The target was a LysM domain-containing protein from Armillaria.

Target sequence: MTKDSRVLTREGSTEYEEDTSGKHVRNSNCARKHTVVAGDNCNDISAAFNVSTFQLAHVNPAIDALCNNLQIGQVLCLGITGQDCNQTEIVMSGDSCSGIALANDIGLATLLVNNRNVNSACSNLLLDTVLCVAANIIPYT

Starting minibinder: QYEEASKELYAEIAELLVFLFAPLYIELKAEGKSEEETRKIIRKEFTEFPDEIFDEYFKAIVKEAKEELKRMGLQ

All structures and binding effects described here, however plausible, were computed rather than measured.

## Variant 1: L9Y

Leu9, in the binder's first helix, lay against the target's Val113 and Arg116. The predicted effect of L9Y on binding was neutral. Tyr9 gained hydrogen bonds to Arg116 but left Val113, and the binder's Phe49 lost the target's Ala109. Gains and losses may have cancelled, and leucine was kept.

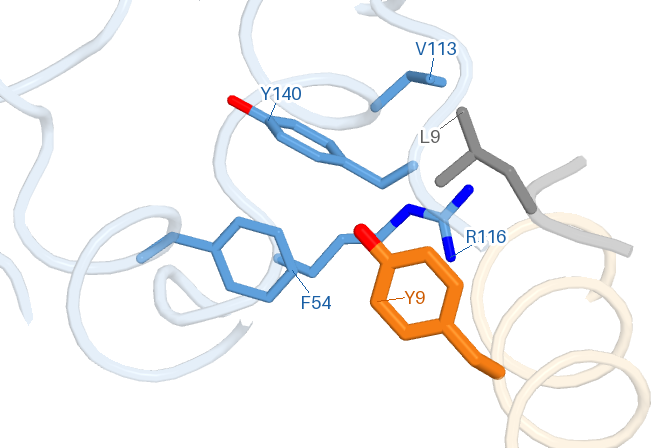
L9Y near target Val113 and Arg116, with the old side chain gray, the new one orange and target residues blue. Only one of the repeated predictions is pictured each time, with dashes for its possible hydrogen bonds; the text goes by what most predictions agree on, which may be fewer bonds.

## Variant 2: E45V

Glu45, in the binder's second helix, made backbone hydrogen bonds with target Leu108, Ala109 and Thr110, while its side chain bonded to the Leu108 backbone. E45V was predicted to be far worse than the parent sequence. No reliable bound arrangement emerged. These target residues begin a helix, whose exposed amide groups probably favored a carboxylate over valine.

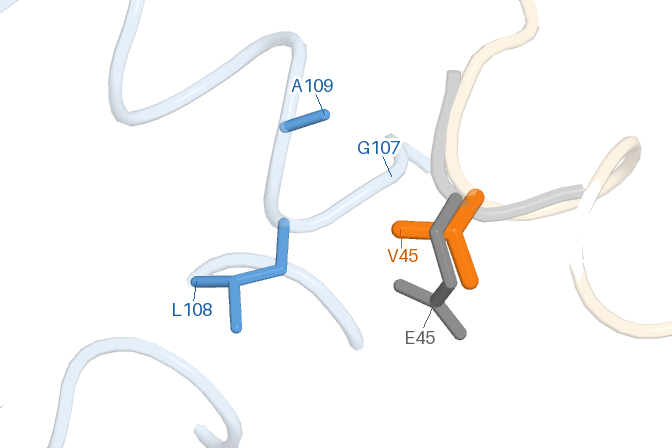
E45V, overlaid on the parent complex, near target Gly107, Leu108 and Ala109.

## Variant 3: L16E

Leu16, in the binder's first helix, only grazed target Ser120. L16E was predicted to make the binder stick much more tightly. Glu16 hydrogen-bonded to both the side chain and backbone of Ser120, apparently suiting a polar spot where leucine could offer little. This variant became the parent sequence.

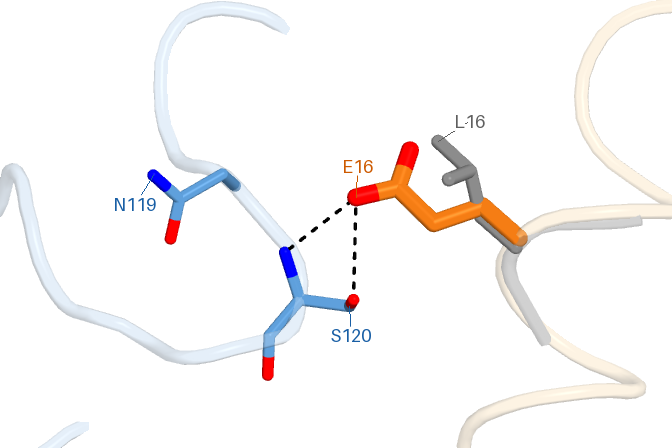
L16E near target Asn119 and Ser120.

## Variant 4: E45Y

E45Y put an aromatic ring in place of the glutamate bonded to target residues 108–110. Predicted binding trailed far behind that of the parent sequence. Tyr45 kept backbone bonds to Leu108 and Ala109 but lost the Thr110 bond and the side-chain bond to Leu108. The binder's Phe21 and Thr47 also lost contacts, although Glu48 gained some. Backbone bonding apparently could not make up for the missing carboxylate.

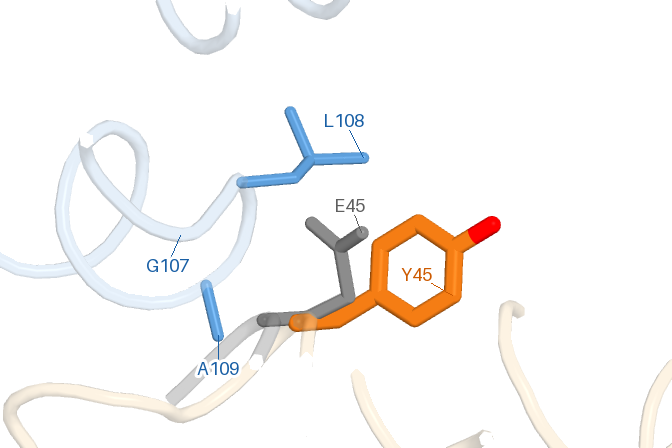
E45Y near target Gly107, Leu108 and Ala109.

## Variant 5: F19K

Phe19, in the binder's first helix, had no consistent contact with the target. F19K left predicted affinity at about the parent's level. Lys19 also stayed clear of the target, which probably explained the indifference, and phenylalanine was retained.

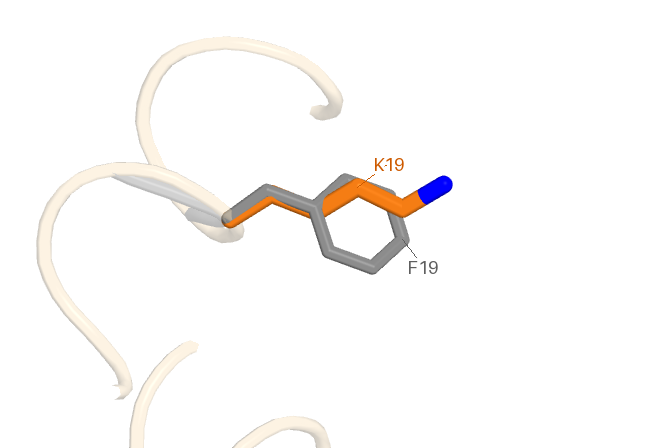
F19K, with no target residue near enough to be drawn.

## Variant 6: L20Y, T47V and E48D

The binder's Leu20 touched target Leu108 and Ser120. In the binder's loop, Thr47 hydrogen-bonded to Gly107 and Thr110 and touched Ala135, while Glu48 lay against Ala135 and Asn136. With L20Y, T47V and E48D together, the complex was predicted to bind far less tightly.

Tyr20 kept only Leu108. Val47 reached Ile106 but, lacking a hydroxyl, lost the Gly107 bond. Asp48 left Ala135 and bonded to the Ile137 backbone. The binder's Leu17 and Phe21 each lost a contact too, and no single substitution could be blamed from this variant alone.

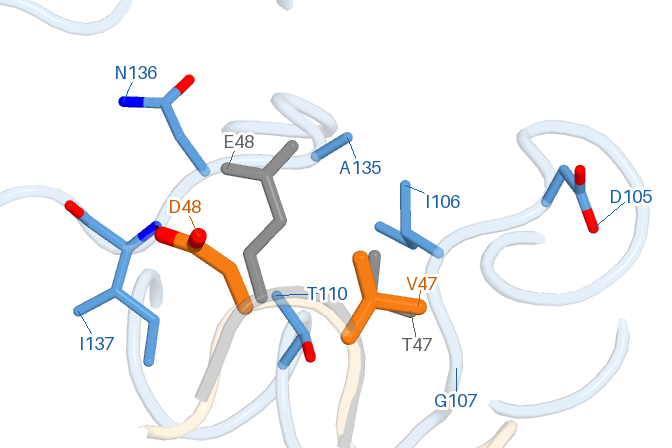
T47V and E48D near target Gly107, Thr110, Ala135, Asn136 and Ile137.

## Variant 7: E45P

E45P replaced the glutamate that engaged the backbone of target residues 108–110. Its computed effect on binding was strongly unfavorable, and the model found no dependable placement for the binder. Proline removed the carboxylate and may also have distorted the backbone that supplied the other bonds.

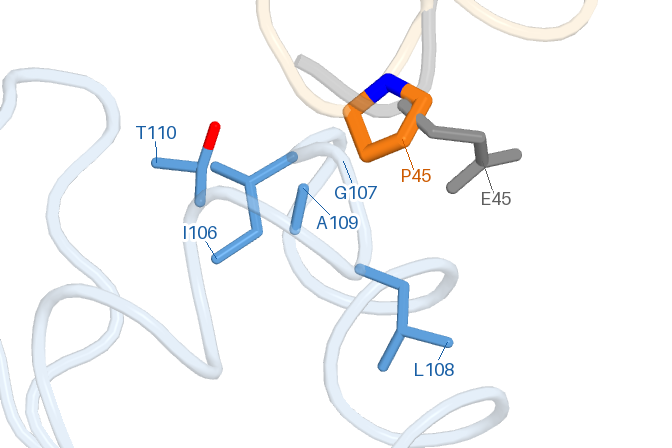
E45P, overlaid on the parent complex, near target Leu108, Ala109 and Thr110.

## Variant 8: A5L

Ala5, in the binder's N-terminal loop, rested on target Pro139. A5L was predicted to be worse than the parent sequence. Leu5 contacted the terminal Thr141 instead, suggesting that the larger side chain did not fit as well against the proline.

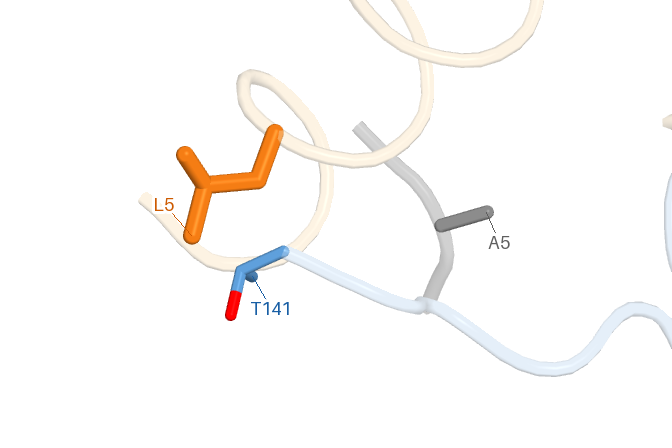
A5L near target Thr141, with the parent overlaid on the variant complex.

## Variant 9: E4Y, I13V and F21Y

The binder's Glu4 brushed target Pro139, Ile13 touched Val113, and Phe21 covered Leu108 and Ala109. Combining E4Y, I13V and F21Y was predicted to loosen binding greatly. Tyr4 found no lasting partner, and Val13 touched Val113 and Arg116. Tyr21 bonded to the Ala109 backbone but left Leu108, as did a backbone bond from the binder's Glu45. Disturbance around Leu108 was a plausible cause, though the substitutions were not separated.

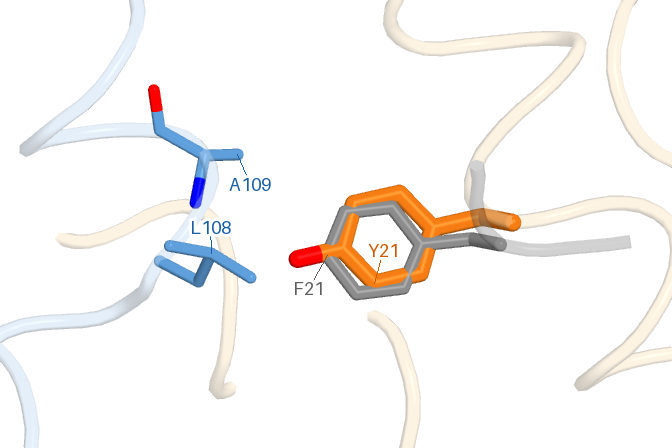
F21Y near target Leu108 and Ala109.

## Variant 10: E12Y

Glu12, in the binder's first helix, formed a salt bridge with target Arg116. Predicted binding by the E12Y variant fell short of the parent's. Tyr12 still touched Arg116, but the binder's Ile13 and Leu17 lost Val113 and Leu112, respectively. A neutral ring seemed a poor replacement for the charge pair.

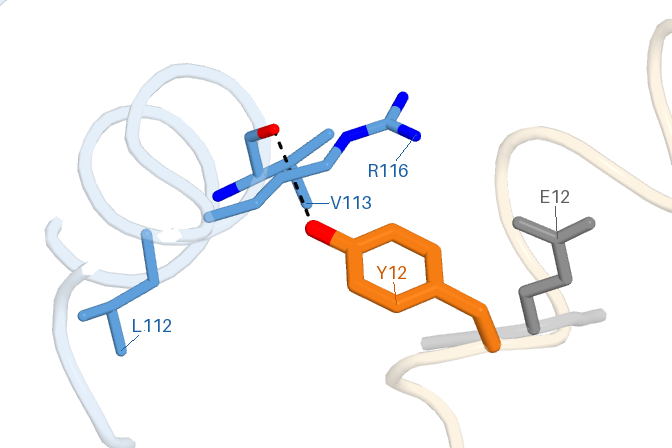
E12Y near target Leu112, Val113 and Arg116.

## Variant 11: L20Y

L20Y, this time alone, replaced the binder leucine lying against target Leu108 and Ser120. It sharply lowered predicted affinity relative to the parent sequence. Tyr20 touched the same residues, so the contacts did not explain the decline. This substitution could have accounted for much of the loss in variant 6.

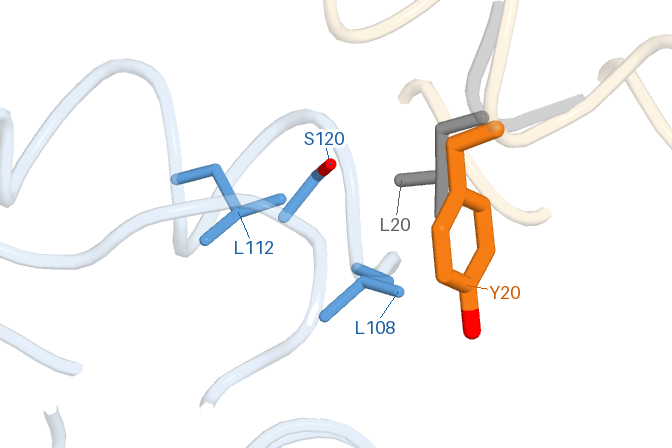
L20Y near target Leu108, Leu112 and Ser120.

## Variant 12: E48L

The binder's Glu48 lay beside target Ala135 and Asn136. The E48L complex was predicted to be much weaker than the parent complex. Leu48 kept both neighbors, leaving the cause unclear, although a hydrophobic side chain may have been ill suited to this partly polar loop.

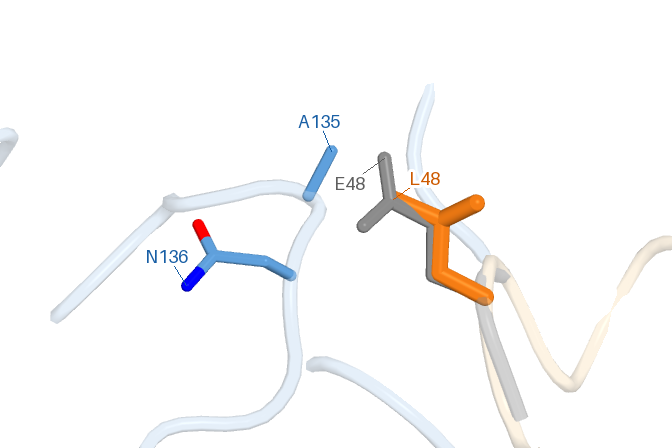
E48L near target Ala135 and Asn136.

## Variant 13: E45Y, F46Y and T47V

The binder's Glu45 and Thr47 hydrogen-bonded along target residues 107–110, and Phe46 between them touched Ala109. Together, E45Y, F46Y and T47V were highly unfavorable for predicted binding. No credible binding geometry was obtained. E45Y had been damaging alone, so the contributions of the other two remained unknown.

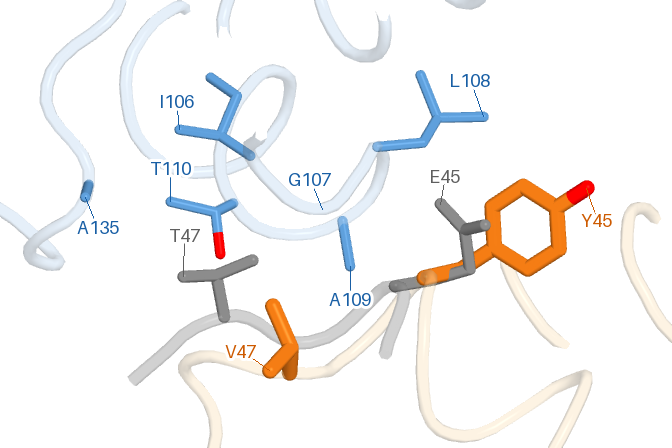
E45Y and T47V near target Gly107, Leu108, Ala109, Thr110 and Ala135.

## Variant 14: F21W, F46V and E48I

The binder's Phe21 and Phe46 both met target Ala109, with Phe21 also on Leu108, while Glu48 touched Ala135 and Asn136. The combination of F21W, F46V and E48I was computed to be far worse than the parent sequence. Its position on the target was uncertain. Reshaping both residues around Ala109 may have spoiled the fit, and Ile48 may have shared the drawback of Leu48.

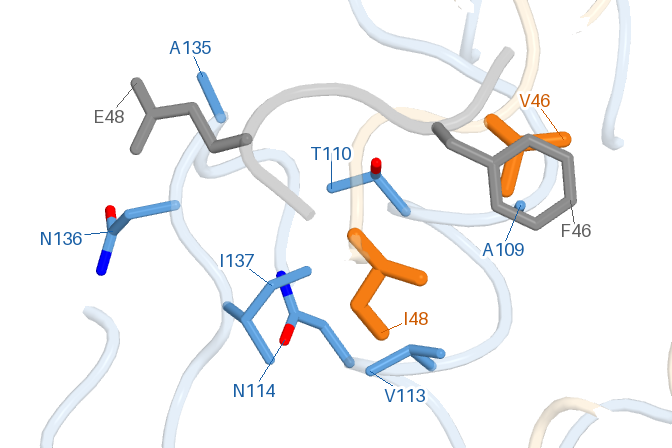
E48I and F46V, overlaid on the parent complex, near target Ala109, Thr110, Ala135 and Asn136.

## Variant 15: E16F

The binder's Glu16 hydrogen-bonded to target Ser120. E16F was predicted to make the binder hold much less tightly. Phe16 touched Leu112 and Ser120 without those bonds, while the binder's Leu17 lost Leu112 and Phe21 lost Leu108. As with the original leucine, nonpolar contact seemed unable to replace hydrogen bonding here.

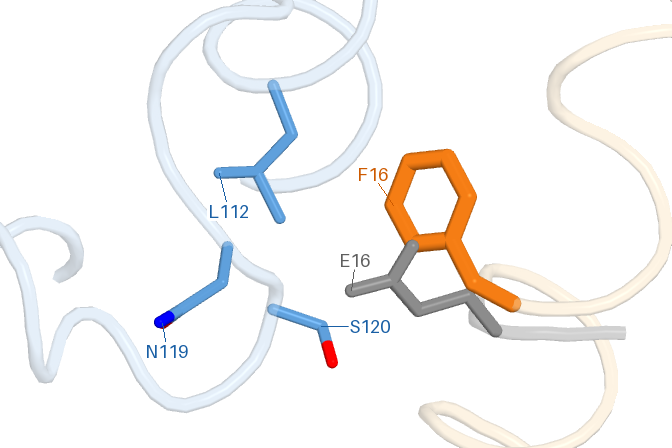
E16F near target Leu112, Asn119 and Ser120.

## Variant 16: E3P, I13F and E48N

The binder's Glu3 skimmed target Gly82 and Pro139, Ile13 touched Val113, and Glu48 lay against Ala135 and Asn136. With E3P, I13F and E48N, predicted binding surpassed that of the parent sequence.

Pro3 settled against Gly82, Phe13 spanned Val113 and Arg116, and Asn48 hydrogen-bonded to the Ala135 backbone. These gains may have outweighed the loss of the Leu17–Leu112 contact and the Glu45–Thr110 backbone bond. All three substitutions were carried forward, and none could be credited individually.

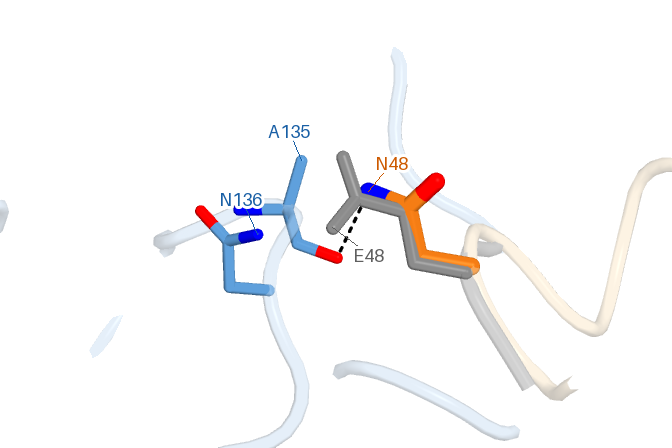
E48N near target Ala135 and Asn136.

## The final design and the target's preferences

The best design carried E3P, I13F, L16E and E48N. It had a confidently modelled interface and was predicted to bind far better than the starting minibinder.

Final sequence: QYPEASKELYAEFAEELVFLFAPLYIELKAEGKSEEETRKIIRKEFTNFPDEIFDEYFKAIVKEAKEELKRMGLQ

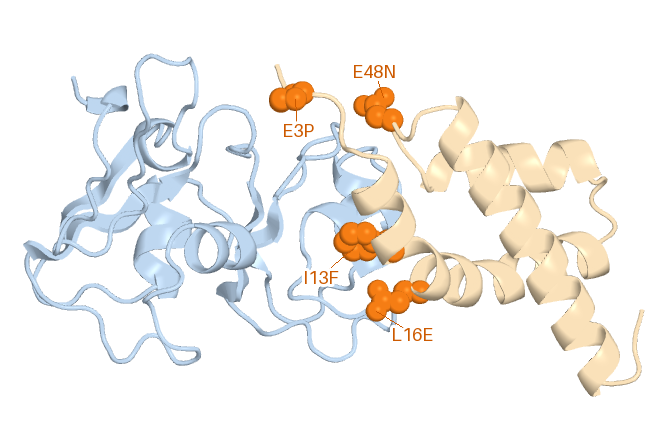
The final complex, with the target pale blue, the binder pale orange and side chains that differ from the start as orange spheres.

The predictions favored a hydrophobic binder surface over target Leu108, Ala109, Val113 and Ile137, supplied by Tyr10, Phe13, Leu17, Leu20, Phe21, Phe46 and Phe49. Beside it, Glu45 and Thr47 hydrogen-bonded around the start of the target helix, and every replacement of Glu45 was strongly disfavored. The binder's Tyr2, Pro3, Ala5 and Leu9 covered a further patch around target Gly82 and Pro139, with Tyr2 bonding to the Asp84 backbone.

Elsewhere the predictions favored polar side chains: glutamate at 12 for Arg116, glutamate at 16 for Ser120, and glutamate or possibly asparagine at 48. The two helix glutamates were supported by their single substitutions, although neither appeared among the final model's contacts. The changes to avoid were tyrosine at 12 or 20, leucine at 5 or 48, and leucine or phenylalanine at 16. Tyrosine at 9 and lysine at 19 were tolerated without predicted benefit.